An aspartate on a helix of the target sits where a nanobody's CDR2 and CDR3 loops converge, touched by the first and paired with an arginine from the second. The target is a helix-turn-helix transcriptional regulator from Streptomyces. Every structure and change in binding described here is computed, not measured.

Target sequence: MAVAVSGPESGEEPIGGCAPSLTAPLAERDRVERIARVLKAVADPTRLQLLYLIQTAPGGEACVCNLTEKLGLRQPTVSHHLKTMATAGLLAREKRGTWVWYSVDRDGMRAVRDILRSPVGALI

Starting nanobody: EVQLLESGGGEVQPGGSLRLSCAASGFTFSDYVMSWYRQAPGKQREWVSTILVVGLETTAESVKGRFTISRDNAKNTLYLQMSSLRAEDTAVYYCARRKPYTTSSGLEAPDVWGQGTLVTVKP

Structure prediction before any mutation:
């Protein structure tokens, strides 16, 4: 006469795994796209090196000529990277004679910092 | 000529809301970084919030979560939505423009200011 049930108790936890349902509303798509665009402008080894060099330069600004010399890259390559960051709002630029000078845009960098510190706050 | 004209200031009770507007003229509004500043009597002018050309913003910690900057490029108008207002928010509020790049001496300095609009939060 079979008596014992050897199966597990019906605990209602999912087997094999899906987490509990996600209940938060999705972030607004246009805002997520703007945030992603700015973060992509930072996410590059050469652009990070440029940010470091500009930020640590005397007076917090650097000429394209000195940046190209320091990195050992051709000027069109460096200028492209700088323009990418400036278009994203991360750098300020000023033409002085034949040369363009760059500095870190405080508002742009603060916006990136705010995103990384509190992604939920940035998305809502 | 370049002009910024603020409006929407007034008296409000604590916890109340106001929406400030800044009408811009004489320049291509969508090409500029725009900011709000405020100055309480006897205090230094302080930064409140900035909105970038790309439409991303940053806001001072003292008003984060209560004040929201926005812009409508089709109407050449900058906004500040203020909520949960407190007595310490009493100030003249200024609209300010700066270029997406700065001169060699002023990385974040505005180059054009409005005349200001007074916000008074009464006890």
């Amino acid at each position: 006469m079979a008596v014992a049930v050897s199966g597990p108790e019906s605990g209602e936890e999912p087997i094999g795994g899906c987490a509990p349902s996600l209940t938060a509303p999705l972030a607004e798509r246009d805002r997520v796209e703007r945030i992603a665009r700015v973060l992509k402008a930072v996410a590059d080894p050469t652009r990070l090196q440029l940010l470091y060099l500009i930020q640590t330069a005397p007076g917090g600004e650097a000429c394209v000529c000195n940046l190209t010399e320091k990195l050992g890259l051709r000027q069109p390559t460096v200028s492209h990277h700088l323009k990418t960051m400036a278009t994203a709002g991360l750098l300020a630029r000023e033409k002085r004679g034949t040369w363009v000078w760059y500095s870190v845009d405080r508002d742009g960098m603060r916006a990136v910092r705010d995103i990384l510190r509190s992604p939920v706050g940035a998305l809502i | 000529e370049v002009q910024l004209l603020e409006s929407g200031g007034g008296e409000v009770q604590p916890g109340g809301s106001l929406r400030l507007s800044c009408a811009a003229s004489g320049f291509t509004f969508s090409d500029y970084v725009m900011s709000w500043y405020r100055q309480a009597p006897g205090k230094q002018r302080e930064w409140v919030s900035t909105i970038l050309v790309v439409g991303l913003e940053t806001t001072a910690e003292s008003v984060k979560g209560r004040f929201t900057i926005s812009r409508d490029n089709a109407k050449n108008t900058l906004y500040l939505q203020m909520s949960s207002l407190r007595a310490e928010d009493t100030a003249v509020y200024y609209c300010a423009r700066r270029k997406p790049y700065t001169t060699s001496s002023g990385l974040e300095a505005p180059d054009v200011w409005g005349q200001g609009t007074l916000v008074t939060v009464k006890p």

That aspartate is Asp107. Numbering runs sequentially along each chain, without an antibody scheme.

Does L52F make this a better or a worse binder? Prediction: a far worse binder. Leu52, in CDR2, rests against the target's Asp107 and Gly108, while the mutant finds no reliable placement. Probably an aromatic ring is too bulky so close to the helix backbone.

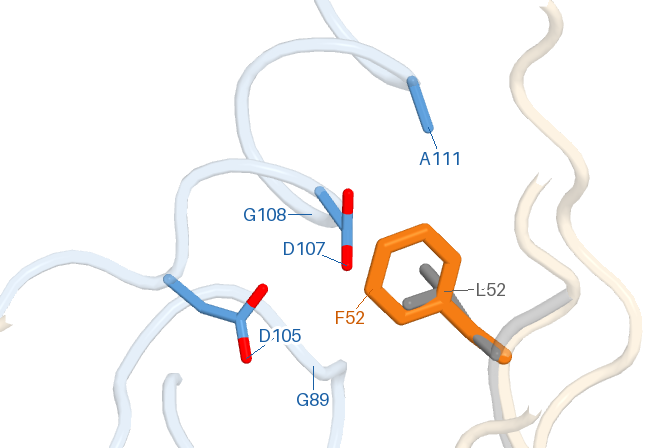
L52F is overlaid on the earlier pose, with the old side chain gray, the new one orange, and target residues including Asp107 and Gly108 blue. These views use one predicted model apiece and draw its polar contacts as dashes; the description keeps to bonds found in a majority of the models.

With V54L, would the complex be more or less stable? Prediction: less stable. Val54 of CDR2 lies against the target's Ala88. With leucine, the binding arrangement becomes uncertain, leaving no dependable contacts to explain the loss.

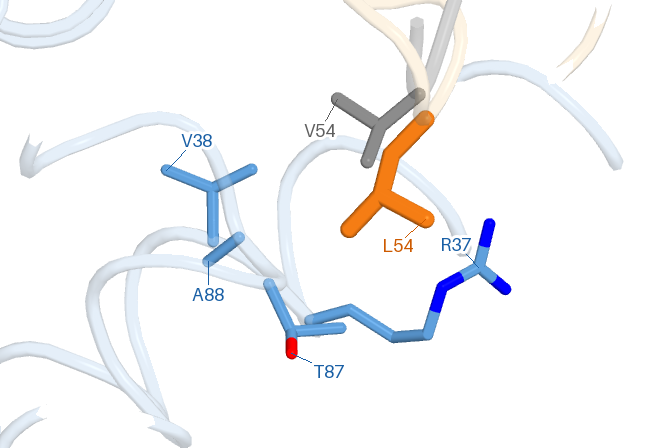
V54L appears with target Arg37, Val38, Thr87 and Ala88.

What effect should we expect from L107I? Prediction: enhanced binding. This CDR3 side chain grazes the target's Ser103 and Val104 before the swap, and Arg106 afterward. Elsewhere, binder Thr58 and the backbone of Thr59 gain hydrogen bonds to target Arg110, so the benefit may be indirect. This mutant becomes the best design so far, on which we build.

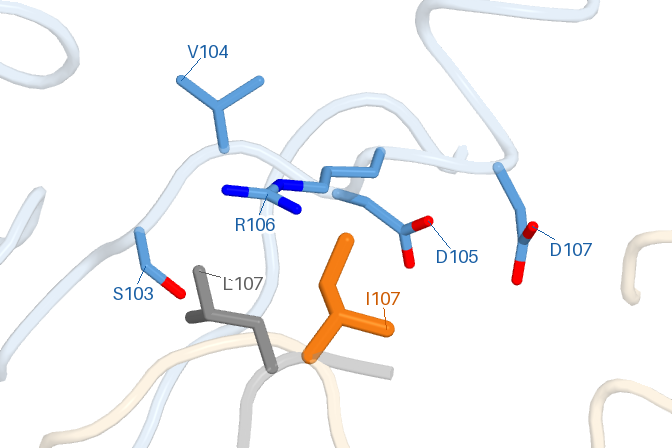
L107I is shown beside the target stretch from Ser103 to Asp107.

Is the binder better or worse with T103P? Prediction: neither; it stays comparable. Thr103 in CDR3 only brushes target Glu61, whereas proline nestles against it and the strand residues Ala92 to Glu94 and Trp101 to Ser103. Hydrogen bonds to target Arg110 and Glu61 disappear, however, perhaps cancelling the gain. Threonine stays.

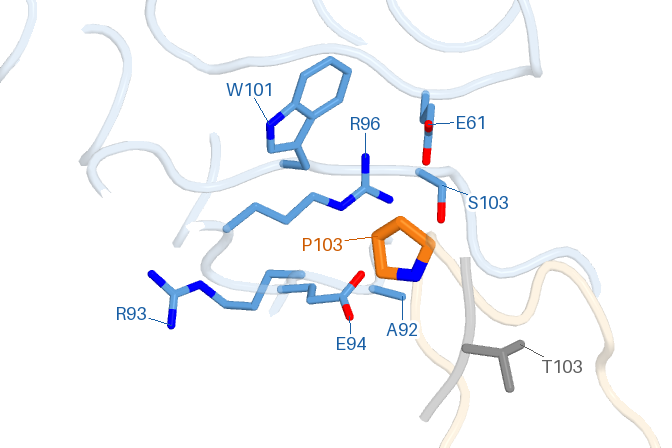
T103P is shown with the old binder overlaid on the new pose, near target Glu61, Glu94 and Trp101.

Would E57D raise or lower the stability of the complex? Prediction: lower it greatly. Either acid at this CDR2 position forms a salt bridge with target Arg31. Binder Leu56 gains contact with target Ile115, but the hydrogen bonds to target Arg110 are lost. The shorter aspartate may pull the loop out of position to reach its partner.

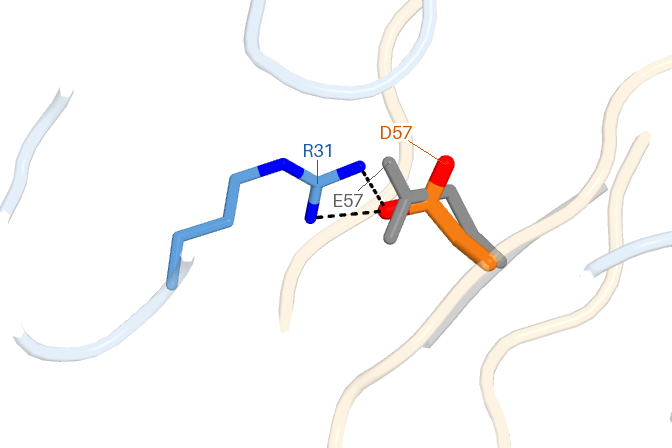
E57D is drawn with target Arg31.

How should S104F+I107N affect binding? Prediction: it diminishes binding. In CDR3, phenylalanine only skims the target, as serine did, and asparagine gives up isoleucine's light touch on target Arg106. Binder Thr59 also loses its backbone hydrogen bond to target Arg110. We cannot assign the loss to either swap alone.

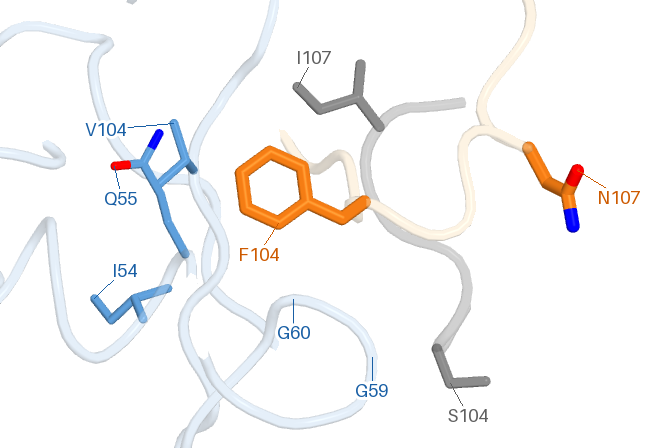
S104F+I107N is shown with the old binder overlaid on the new pose, near target Gly59, Gly60 and Val104.

Does G55E+S104A give a better or a worse binder? Prediction: a better binder. Gly55 in CDR2 hardly reaches target Arg34, whereas Glu55 leans on it and makes a backbone hydrogen bond. The opposite charges may suit each other, though no salt bridge appears. In CDR3, Ala104 trades faint contact with target Gly59 and Glu61 for faint contact with Arg106. The hydrogen bonds to target Arg110 vanish here too, so they alone cannot decide the outcomes. Both swaps carry forward and share the credit.

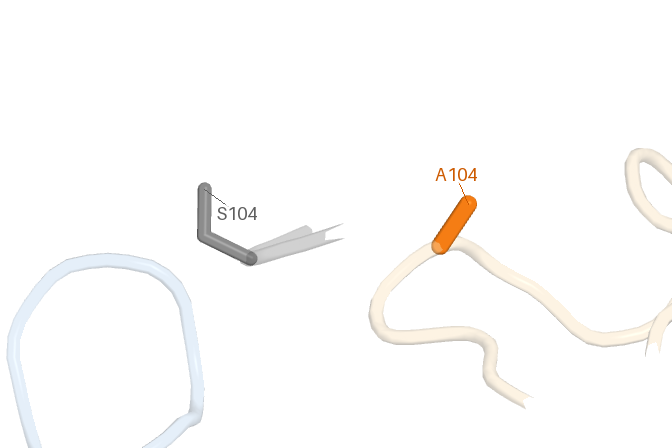
S104A is shown with the old binder overlaid on the new pose and no target residue close enough to draw.

If P110M goes in, is the complex more or less stable? Prediction: more stable. Neither proline nor methionine at this CDR3 position keeps in contact with the target. Yet binder Thr58 regains its hydrogen bond to target Arg110, binder Tyr101 gains one to target Ser103, and binder Lys64 is no longer near the like-charged target Arg113. Releasing proline's backbone constraint may let the nanobody settle differently. Met110 joins the best design so far.

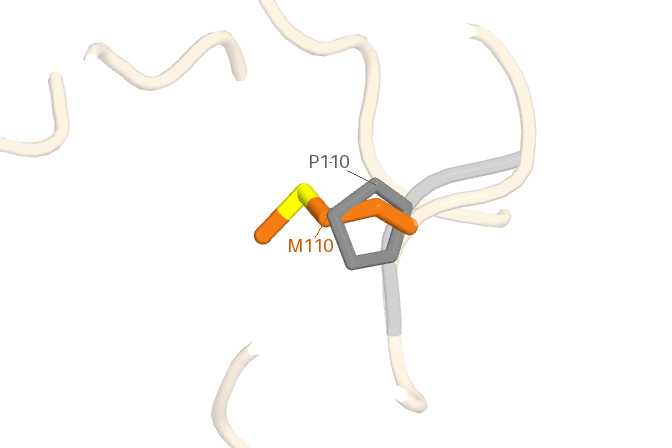
P110M appears with no target residue near enough to draw.

What is the expected effect of T50E+Y101D? Prediction: sharply diminished binding. Thr50 in CDR2 touches target Asp107, while Tyr101 in CDR3 covers target Ala92 to Glu94 and hydrogen-bonds to Glu61 and Ser103. The mutant has no trustworthy bound structure. Each swap puts an acid near target acids, so repulsion is plausible, but their effects cannot be separated.

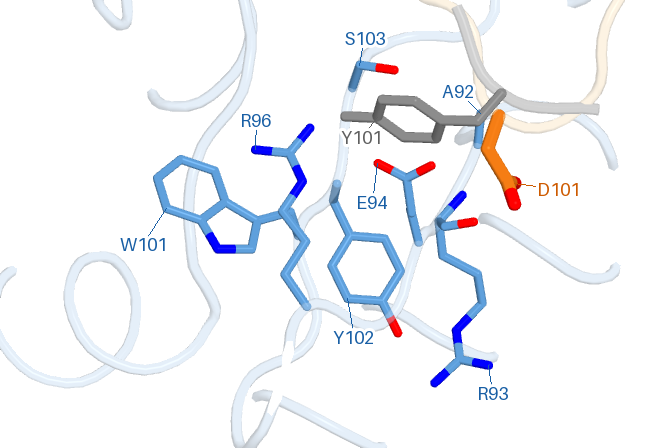
Y101D is overlaid on the earlier pose beside target Ala92, Arg93, Glu94 and Ser103.

Would you call Y101N+S105G a better or a worse binder? Prediction: a worse binder. Asparagine scarcely reaches the strand that tyrosine covered, and glycine loosens the contact that CDR3's Ser105 made with target Arg106. Binder Thr102 and Thr103 lose backbone hydrogen bonds too, suggesting a less firmly seated loop.

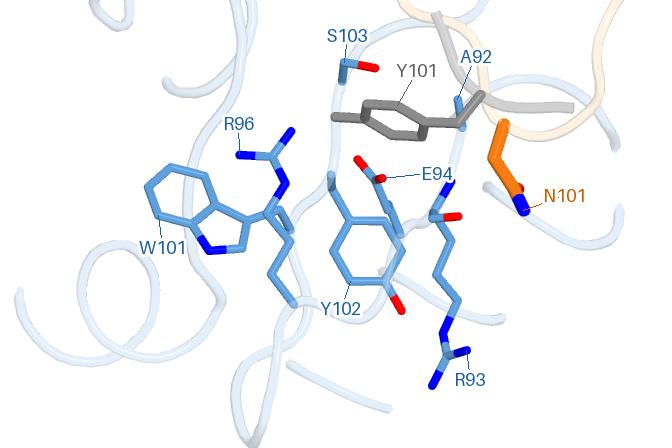
Y101N is drawn with target residues including Ala92, Arg93 and Glu94.

Does T103Y leave the complex more or less stable? Prediction: far less stable. In the best design so far, Thr103 rests on target Glu61 and has a backbone hydrogen bond to Arg106. Tyrosine instead hydrogen-bonds to target Glu61 and Arg96, while its loop neighbors lose their bonds to target Ser103 and their packing on Arg106. The large ring seems to win contacts at the loop's expense.

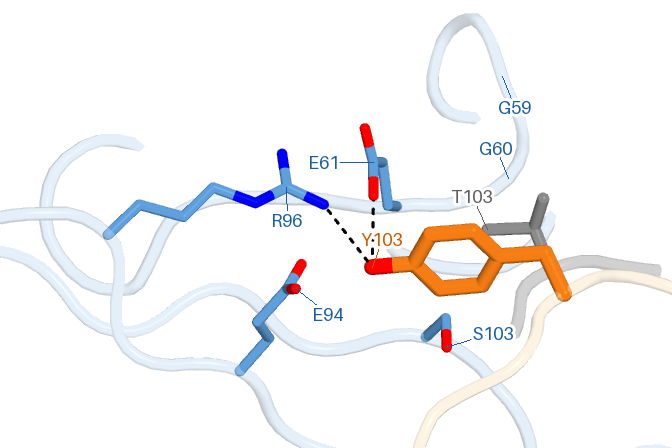
T103Y appears among target Glu61, Arg96 and Ser103.

What should S105G alone do to binding? Prediction: essentially nothing. Serine lies against target Arg106 and glycine merely grazes it, so that contact looks dispensable. This points to Y101N as the likely cause of the earlier pair's loss. Serine is retained.

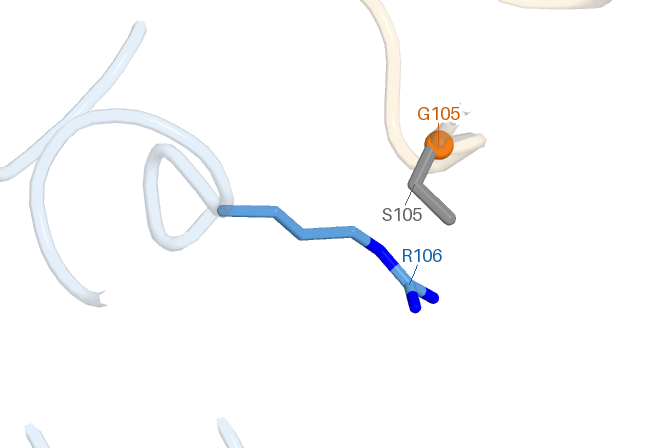
S105G is shown beside target Arg106.

Is V54E a change for better or worse? Prediction: neither; the binder stays comparable. Glutamate touches target Ala88 as valine does, although binder Thr58 loses its hydrogen bond to target Arg110. Since a longer side chain fits, size alone seems not to explain the leucine result. Valine stays.

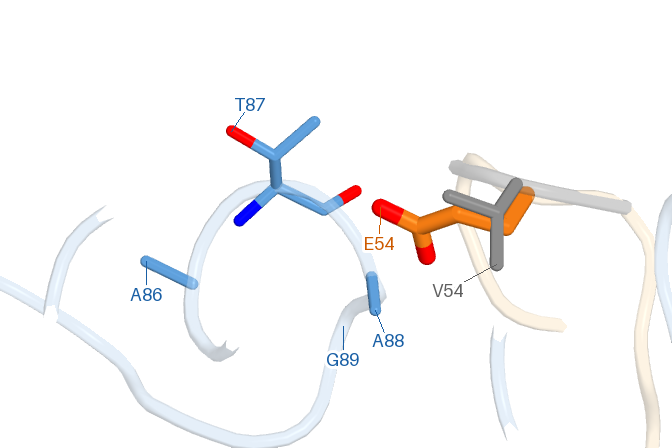
V54E is drawn with target Ala86 through Gly89.

Would the complex gain or lose stability with L56H? Prediction: it loses a great deal. Leu56 in CDR2 sits against Arg34, Ile35 and Val38 on a target helix, and the mutant cannot be placed with confidence. A polar ring is probably a poor match for this largely hydrophobic patch.

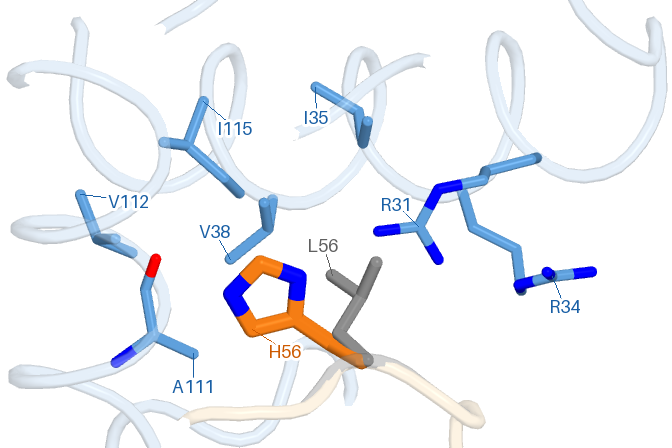
L56H is overlaid on the earlier pose near target Arg34, Ile35 and Val38.

What do you expect from Y101F? Prediction: greatly diminished binding. Phenylalanine preserves the ring's packing but lacks the hydroxyl, and the hydrogen bonds to target Glu61 and Ser103 go. Binder Thr102, Thr103 and Ser105 also lose contacts, suggesting that the hydroxyl helps position CDR3.

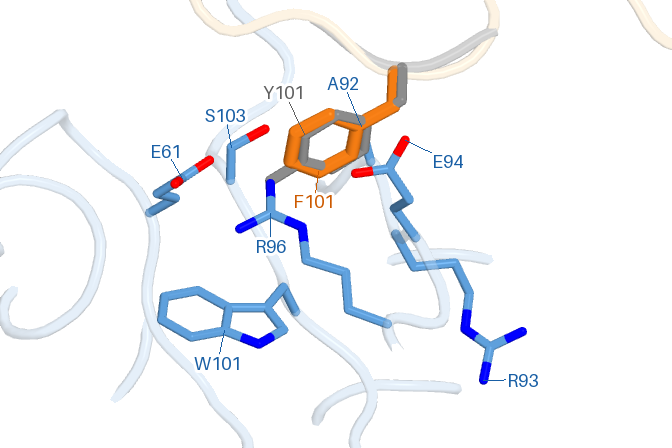
Y101F appears with target Glu61, Ala92, Arg93, Glu94 and Ser103.

Does P100R+T103Y make a better or a worse binder? Prediction: a far worse binder. Pro100 in CDR3 brushes target Ala92, while arginine finds no lasting partner. Tyr103 again bonds to target Glu61 and Arg96, as binder Tyr101 and Thr102 lose their hold on target Ser103. T103Y alone is predicted to be very costly, and P100R does not rescue it.

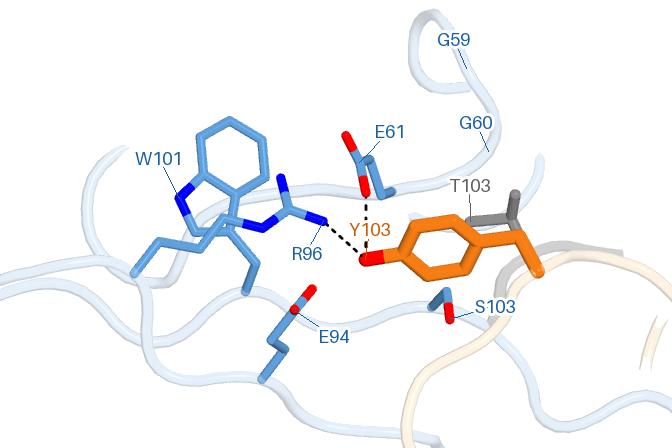
T103Y is shown with target Glu61, Arg96, Trp101 and Ser103.

The best design overall carries G55E+S104A+L107I+P110M. It is predicted to bind far better than the start, with a confidently modelled interface.

Final nanobody: EVQLLESGGGEVQPGGSLRLSCAASGFTFSDYVMSWYRQAPGKQREWVSTILVVELETTAESVKGRFTISRDNAKNTLYLQMSSLRAEDTAVYYCARRKPYTTASGIEAMDVWGQGTLVTVKP

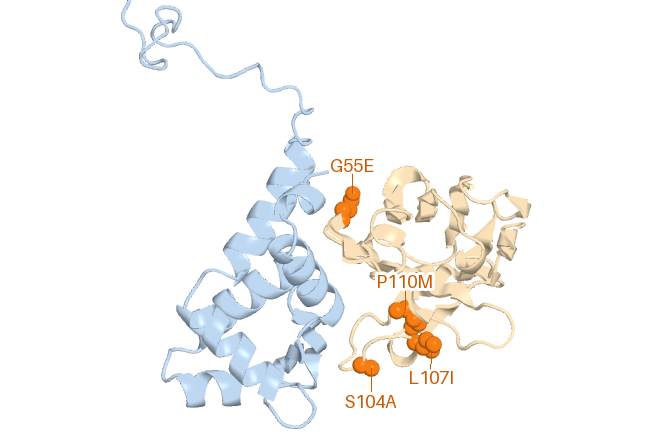
The whole complex shows the target in pale blue and the binder in pale orange, with side chains changed from the start as orange spheres.

So what does this target want? Along its helices, the predictions favor aliphatic side chains: binder Leu52 against target Asp107 and Gly108, and Leu56 against target Ile35 and Val38. They favor glutamate's reach from binder position 57 to target Arg31, and Glu55, introduced with Ala104, against target Arg34. The modelled interface also keeps salt bridges, untested by any swap, from binder Arg98 to target Asp105 and Asp107 and from binder Lys64 to target Asp114.

On the target's strands, the predictions favor binder Tyr101 with both ring and hydroxyl, and a compact residue at binder position 103. Binder Ile107 and Met110 appear to help indirectly. In the binder, they argue against aromatic rings at 52, 56 and 103, leucine at 54, a shortened acid at 57, and acids placed together at 50 and 101.